# Reading a nanobody interface, trial by trial

Target, a polymerase beta nucleotidyltransferase domain-containing protein from Candidatus Taylorbacteria: MEIEEVKKEVVKILKDELPRGYAAFFFGSRVTGTASERADLDVGIEQDNGKVIPFEIMSKIKGGIESLPTLFTIDVVDFSTLSDDFKKVAKQTIETIICV

Starting nanobody: QVQLVESGGGLVQAGGSLRLSCAASGSIFSSNDLGWYRQAPGKQRELVAAIDDGHATAYADSVKGRFTISRDNAKNTVYLQMNSLKPGDTAVYYCNLYQFRNGKSYDYWGQGTQVTVSS

Predicted starting complex, target first:
């Protein structure tokens, strides 16, 4: 699969599995324009209340993504578990998938 | 208890390269970030680069394209490859482990390693 097709499938999985009150976005080198052809696809997820995403929800999302027929590495990150410094730097440039 | 052991600092000429390493040992939780901070004389400590347990990365703008962070989860070791070094990169570099479990966060720091870039 090409990266744009992979991104579309990831968006579909996120929209199917995430309840209301969640935000999702791409971040990292593929958004900032520094990505190589083989760079990871980084996906950030967070609740509007800042709480940890339930394990069942994250597990279903990661399982669906892992089943995609692609060689791209796709990292799914619960932003509530990251340090404030990490979040601040990572959010300087994002591609929004789901708004709260 | 967590212990962080840094290595790889030193003196290098501008345009040169260094590779920093930091091994974390002890009670390492599955949800964690490893990172490198730096502090130059008279300045506040700043995040240089961080990498989570799933290998997602964040870089300060001042080092993008020059520095690469990586980690080996089996060894709980983080690396910082520093290329195209500039005198402005001169600082003490600190390894940091941030971990999250059961709604609580835990923050651990190494002793620091000096990086000096001569013009």
């Amino acid at each position: 699969m090409e990266i744009e097709e992979v991104k579309k499938e990831v968006v579909k999985i996120l929209k199917d599995e995430l309840p209301r009150g969640y935000a999702a976005f791409f971040f990292g080198s593929r958004v900032t324009g520094t990505a190589s052809e083989r760079a990871d696809l980084d996906v950030g997820i967070e609740q509007d209340n800042g709480k940890v995403i339930p394990f069942e929800i994250m597990s279903k999302i990661k399982g669906g993504i892992e089943s995609l027929p692609t060689l791209f590495t796709i990292d799914v990150v619960d932003f509530s578990t990251l340090s404030d410094d990490f979040k601040k730097v990572a959010k300087q440039t994002i591609e929004t998938i789901i708004c709260v | 208890q967590v212990q962080l052991v840094e290595s790889g600092g030193g003196l290098v000429q501008a345009g040169g390269s260094l590779r920093l390493s930091c091994a974390a040992s002890g009670s390492i939780f599955s949800s964690n970030d490893l990172g490198w901070y730096r502090q130059a004389p008279g300045k506040q400590r700043e995040l240089v680069a961080a990498i989570d347990d799933g290998h997602a990365t964040a870089y300060a703008d001042s080092v993008k394209g020059r520095f690469t962070i990586s980690r080996d989860n089996a060894k709980n070791t983080v690396y910082l490859q520093m290329n195209s070094l500039k005198p402005g990169d001169t600082a003490v570099y600190y390894c940091n482990l941030y971990q999250f479990r059961n709604g609580k966060s835990y923050d651990y720091w190494g002793q620091g390693t000096q990086v000096t870039v001569s013009s």

The site combines the target's helical Thr81, Asp85, Phe86 and Val89 with its loop residues Phe27, Val52, Leu82 and Ser83. The binder meets it through all three CDR loops and framework residues Tyr37 and Leu47. Every structure and binding outcome here is a computer prediction, not a measurement.

Each trial modifies the incumbent, the best design so far. Numbering runs sequentially along each chain, and residues are the binder's unless marked as the target's.

## Around target Phe86

Trial 1. Are Ile51Glu and Gly54Leu likely to reinforce the interaction? In CDR2, Ile51 grazes target Phe86 and Gly54 grazes target Asp75.

Prediction: No, it is likely undermined severely. No reliable pose emerges. Position 51 usually faces a nanobody's core, where a charge could disrupt CDR2, but either change may be responsible.

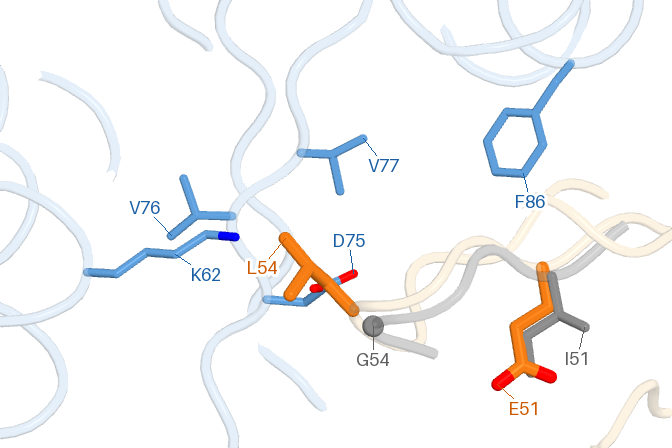
Ile51Glu and Gly54Leu on the earlier pose near target Asp75 and Phe86, with old side chains gray, new ones orange and target residues blue. In every panel, a dashed line is a polar contact in that particular model; the text goes by what most predictions agree on, which may be fewer bonds.

Trial 2. Does the Asp33Asn, Tyr59Pro variant bind more tightly than the incumbent? Asp33 in CDR1 hydrogen-bonds to target Ser83's backbone and touches target Phe86; Tyr59 in CDR2 brushes target Val89.

Prediction: No; binding is much weaker. The complex has no dependable arrangement. Proline may distort the strand following the CDR2 turn, though the loss of Asp33's charge could also matter.

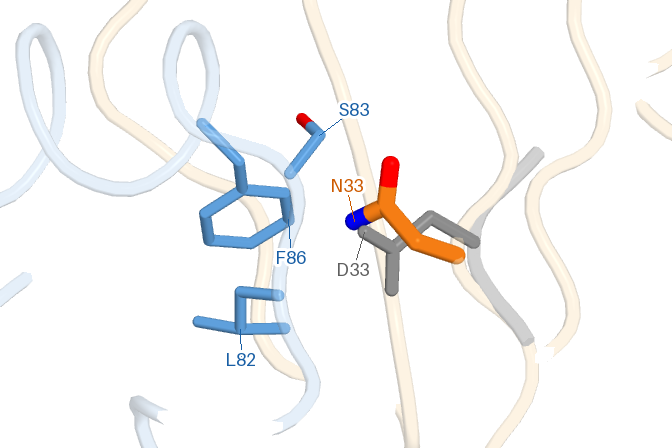
Asp33Asn on the earlier pose, beside target Leu82, Ser83 and Phe86.

## CDR3 and the CDR2 strand

Trial 3. Is the effect of Ile28Asn and Phe100Ala on affinity positive, negative or null? Ile28 in CDR1 has no lasting target contact; Phe100 in CDR3 rests on target Val52 and Thr81.

Prediction: Positive, and both changes are kept. Neither new residue holds a contact, but Asn32 gains a hydrogen bond to target Thr81's backbone, and Asp33 gains one to target Ser83. CDR1 may settle closer, through either change.

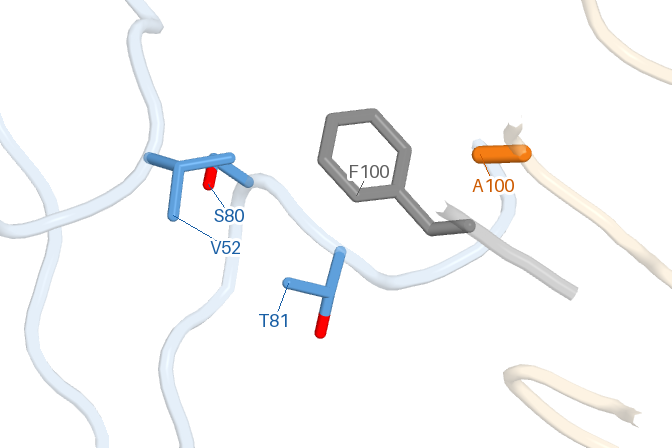
Phe100Ala beside target Val52, Ser80 and Thr81.

Trial 4. Can you tell whether Thr57Ile and Tyr98Leu affect binding? Thr57 in CDR2 skims target Phe27, Gly28 and Phe86; Tyr98 in CDR3 lies against target Leu82 and Ser83.

Prediction: They seem to: binding weakens greatly. The pose becomes uncertain. Leucine may be unable to replace tyrosine's broad ring, although Thr57Ile could contribute.

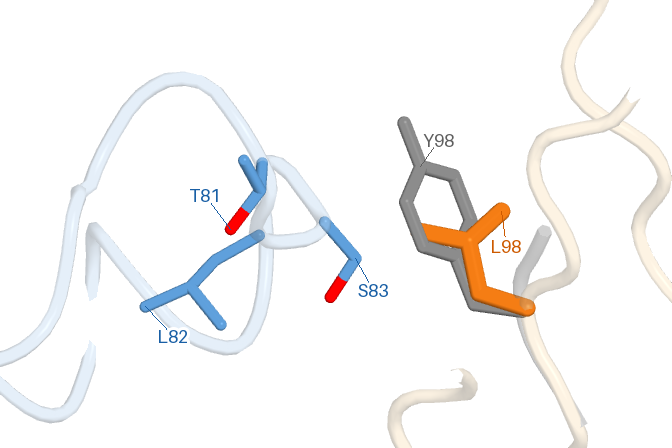
Tyr98Leu on the earlier pose, beside target Thr81, Leu82 and Ser83.

Trial 5. Would Ala58Val and Gln99Glu be a step backward? Ala58 in CDR2 sits against target Phe86, Val89 and Ala90; Gln99 in CDR3 makes no consistent contact.

Prediction: Yes, binding worsens sharply. The nanobody adopts another pose, placing Val58 on target Phe55, Glu56 and Ser59. Added bulk or added negative charge might disfavor the original placement.

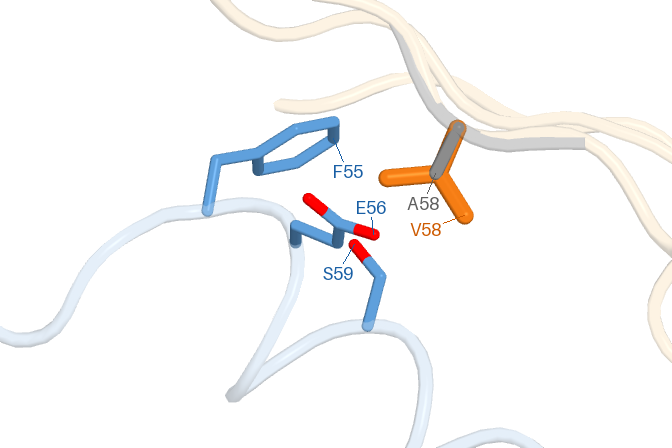
Ala58Val near target Phe55, Glu56 and Ser59, with the old binder laid onto the new pose.

Trial 6. Are Ala58Val and Ala100Phe likely to reinforce the interaction? Ala58 still touches target Phe86, Val89 and Ala90, while Ala100 has no regular partner.

Prediction: Yes, it is likely reinforced, and this becomes the incumbent. Val58 keeps alanine's partners, plausibly filling that hydrophobic patch better, and Phe100 returns to target Val52 and Thr81. Ala56 now touches target Asp42, and Asp52 lies near the like charge of target Asp75. Since valine fits here, Gln99Glu looks the likelier cause of the previous result.

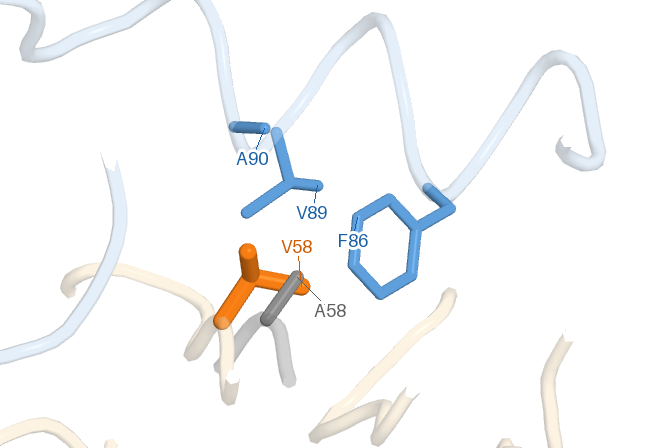
Ala58Val against target Phe86, Val89 and Ala90.

## The target's Thr81 to Ser83 stretch

Trial 7. Does the Asn32Gly, Tyr98Lys variant bind more tightly than the incumbent? Asn32 hydrogen-bonds to target Thr81's backbone, and Tyr98 covers target Leu82 and Ser83.

Prediction: No; binding is far weaker. No trustworthy pose is found. Glycine has no side chain to offer the bond and lysine has no flat ring, so neighboring holds may be lost together.

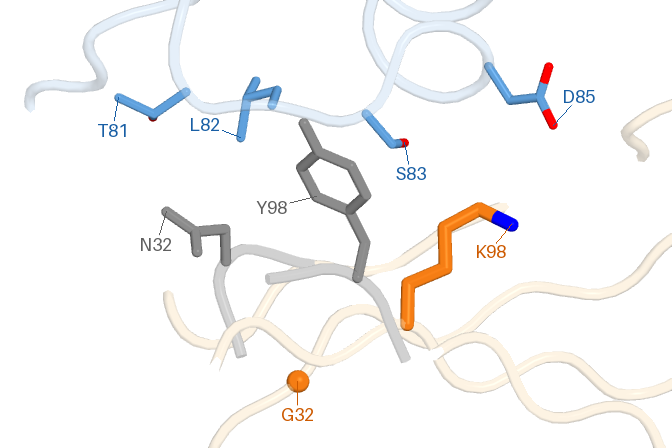
Tyr98Lys and Asn32Gly near target Thr81, Leu82, Ser83 and Asp85.

Trial 8. Is the effect of Gly54Asp and Tyr98Leu on affinity positive, negative or null? Gly54 lightly touches target Asp40 and Asp75; Tyr98 rests on target Leu82 and Ser83.

Prediction: Strongly negative. The placement is unresolved. Aspartate would face like charges, and the ring at 98 is gone again; either could suffice.

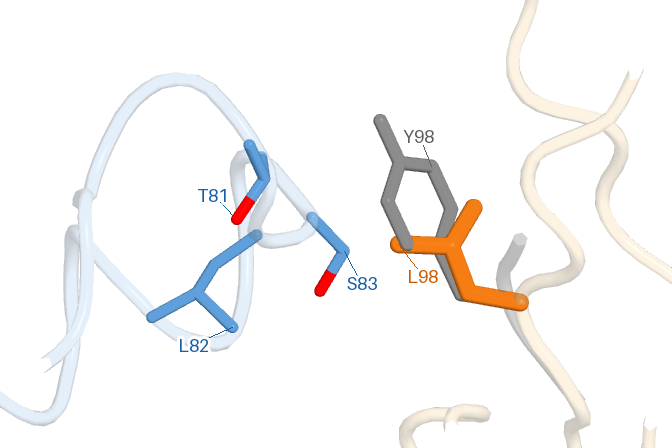
Tyr98Leu laid onto the earlier pose near target Thr81, Leu82 and Ser83.

Trial 9. Can you tell whether Gly54Lys and Tyr98Ser affect binding? Gly54 borders target Asp40 and Asp75, and Tyr98 contacts target Leu82 and Ser83.

Prediction: They seem to: binding weakens drastically. Again no clear pose forms. Lysine should suit the acidic neighbors, which suggests that serine's hydroxyl cannot stand in for a whole tyrosine, unless position 54 needs glycine's flexibility.

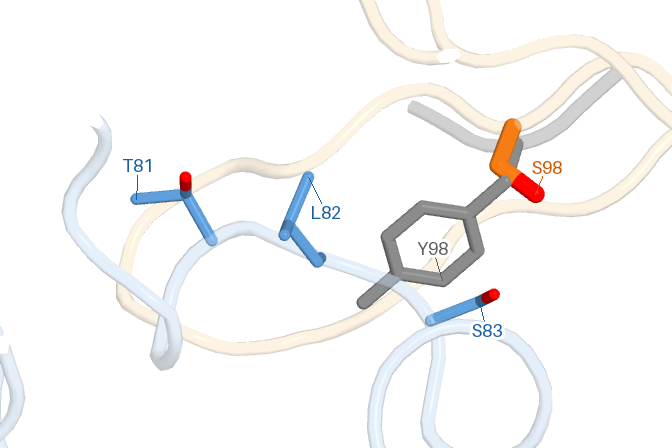
Tyr98Ser on the earlier pose, beside target Thr81, Leu82 and Ser83.

## CDR2 near target Asp75

Trial 10. Would Asp52Thr and Asp53Ser be a step backward? Asp52 touches target Phe86 and sits close to target Asp75; Asp53 has no stable contact.

Prediction: No, a step forward, and both are carried on. Thr52 keeps target Phe86, while Ser53 stays free. Val58 adds target Phe27, and Tyr98 hydrogen-bonds to the backbone of target Thr81 and Leu82, although Asn32 and Asp33 lose their hydrogen bonds. Removing negative charge probably eases repulsion from target Asp75, but the two changes cannot be credited separately.

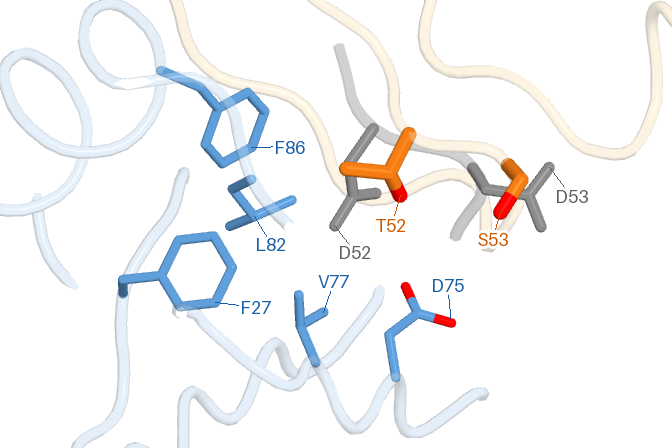
Asp52Thr and Asp53Ser near target Phe27, Asp75, Val77, Leu82 and Phe86.

Trial 11. Are Thr52Phe and Gly54Lys likely to reinforce the interaction? Thr52 leans on target Phe86, and Gly54 just reaches target Asp75.

Prediction: No, it is likely undermined. Phe52 spreads over target Phe27, Val77, Leu82 and Phe86, and Lys54 lies against target Asp75. Asp33, Tyr37 and Leu47 pick up target Phe86, but Val58 loses it. The larger ring may disturb the fit around that residue, or lysine may strain the turn.

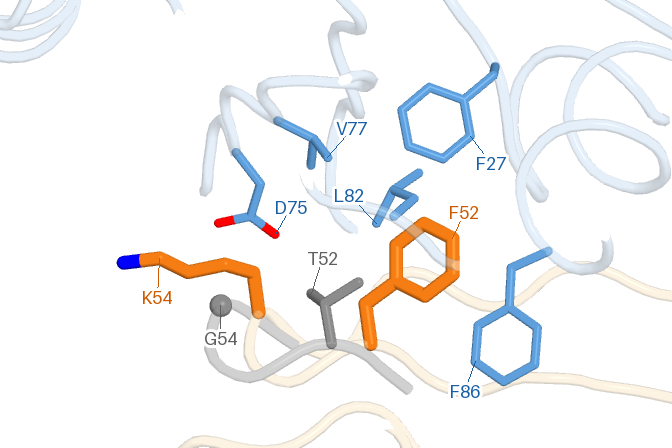
Thr52Phe and Gly54Lys among target Phe27, Asp75, Val77, Leu82 and Phe86.

## CDR3 and the CDR2 flank

Trial 12. Does the Thr57Leu, Phe100Thr variant bind more tightly than the incumbent? Thr57 grazes target Gly28 and Asp42; Phe100 lies on target Val52 and Thr81.

Prediction: No; binding is much weaker. Leu57 makes only glancing contacts. Thr100 hydrogen-bonds to target Thr81's backbone but misses target Val52, and Tyr98 loses its backbone bonds. Alanine was tolerated at 100 earlier, so ring loss alone is an incomplete explanation; Phe100 may support Tyr98 in this incumbent.

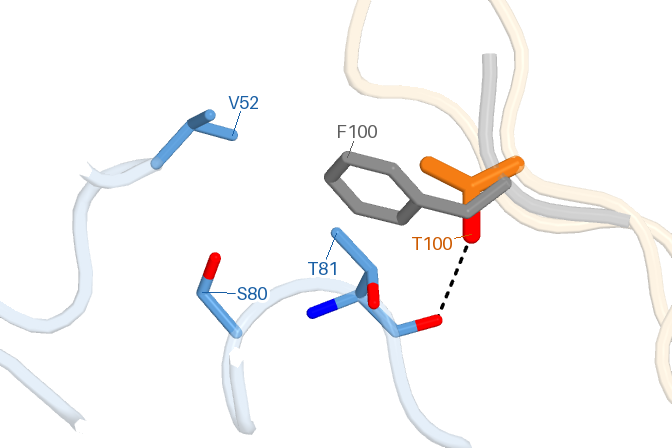
Phe100Thr beside target Val52, Ser80 and Thr81.

Trial 13. Is the effect of Thr57Ala and Tyr98Lys on affinity positive, negative or null? Thr57 brushes target Gly28 and Asp42. Tyr98 bonds to the backbone of target Thr81 and Leu82 and covers target Leu82 and Ser83.

Prediction: Heavily negative. No convincing pose remains. Flexible lysine probably cannot reproduce tyrosine's combined packing and hydrogen bonding, though Thr57Ala may add to the loss.

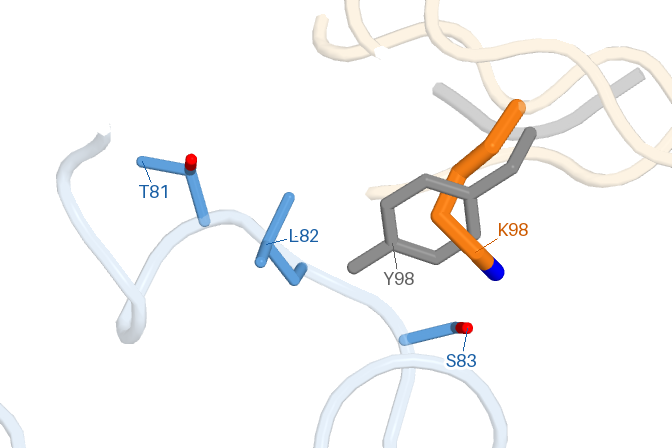
Tyr98Lys beside target Thr81, Leu82 and Ser83.

Trial 14. Can you tell whether Tyr98Ala and Phe100Val affect binding? Tyr98 engages target Thr81 through Ser83, and Phe100 touches target Val52 and Thr81.

Prediction: They seem to: binding weakens severely. Ala98 holds no contact, and Val100 sits on target Thr81 and Leu82 without reaching target Val52. Smaller side chains apparently leave this stretch poorly covered.

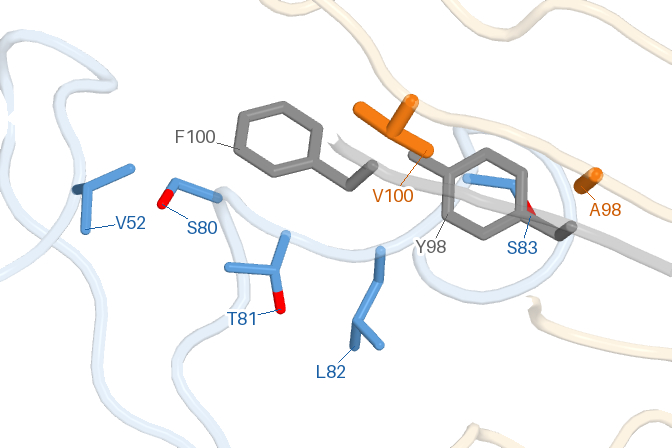
Tyr98Ala and Phe100Val near target Val52, Ser80, Thr81, Leu82 and Ser83.

Trial 15. Would Ala56Ser and Tyr98Leu be a step backward? Ala56 in CDR2 rests on target Phe27; Tyr98 holds target Thr81 through Ser83.

Prediction: Yes, binding worsens greatly. The pose is again undefined. Serine adds polarity beside an aromatic ring, but leucine at 98 has now fared badly with three different partners, making it the likelier cause.

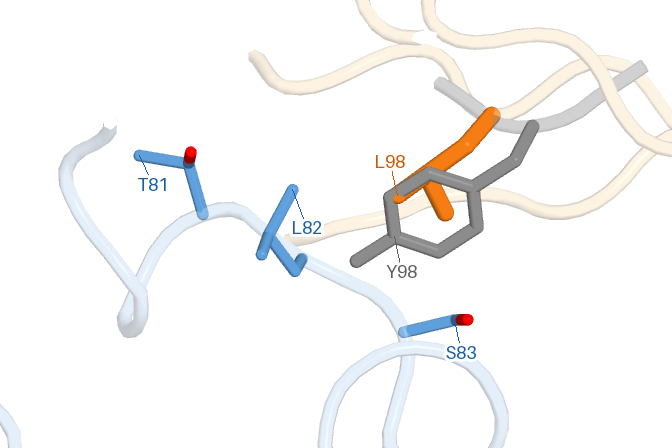
Tyr98Leu shown on the earlier pose with target Thr81, Leu82 and Ser83.

Trial 16. Are Val58Met and Phe100His likely to reinforce the interaction? Val58 nestles among target Phe27, Phe86, Val89 and Ala90; Phe100 meets target Val52 and Thr81.

Prediction: No, it is likely undermined. Met58 keeps valine's partners and Leu47 gains target Phe86, but His100 touches only target Thr81, and Tyr98's backbone bonds disappear. The echo of trial 12 points toward position 100 without clearing methionine.

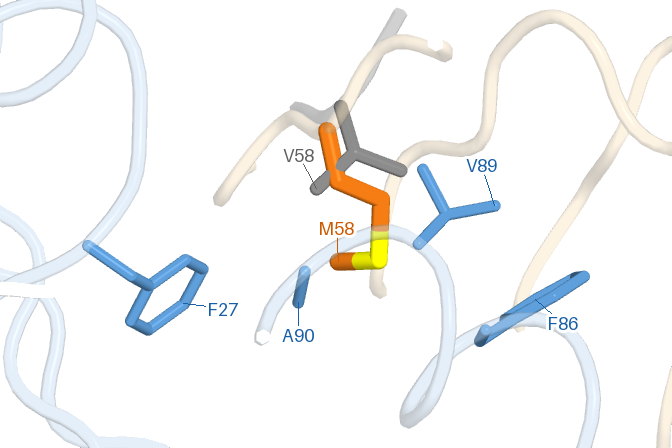
Val58Met among target Phe27, Phe86, Val89 and Ala90.

## The whole interface

The best design comes from trial 10 and carries Ile28Asn, Asp52Thr, Asp53Ser and Ala58Val. Its modelled interface is confident, and it is predicted to bind far better than the start.

Final sequence: QVQLVESGGGLVQAGGSLRLSCAASGSNFSSNDLGWYRQAPGKQRELVAAITSGHATVYADSVKGRFTISRDNAKNTVYLQMNSLKPGDTAVYYCNLYQFRNGKSYDYWGQGTQVTVSS

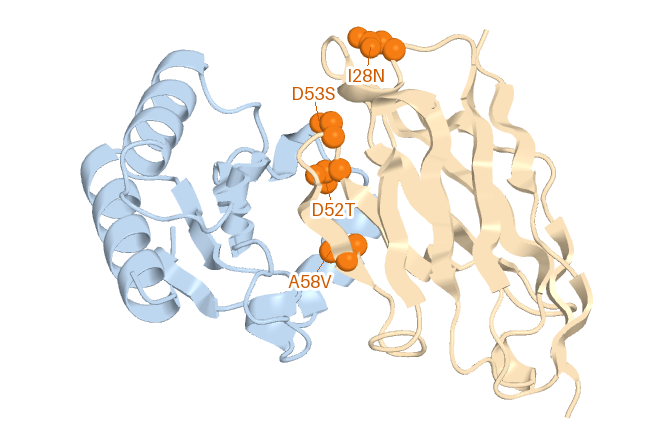
The final complex, with the target pale blue, the binder pale orange and the changed side chains as orange spheres.

The predictions favor tyrosine at 98, covering target Leu82 and Ser83 and hydrogen-bonding to the nearby backbone. Every replacement fared much worse, though none was tried alone. Beside it, they lean toward phenylalanine at 100 for target Val52 and Thr81, although alanine served in an earlier design.

On the target's hydrophobic patch of Phe27, Phe86, Val89 and Ala90, they favor compact side chains: Ala50, Thr52, Ala56 and Val58. In the framework, Tyr37 hydrogen-bonds to target Asp85, Leu47 rests against that same residue, and Lys64 touches target Thr32.

They disfavor negative charge on CDR2 near target Asp75 and, more tentatively, glutamate at 99, a bulky ring at 52, and replacing Ile51, Gly54, Thr57 or Tyr59.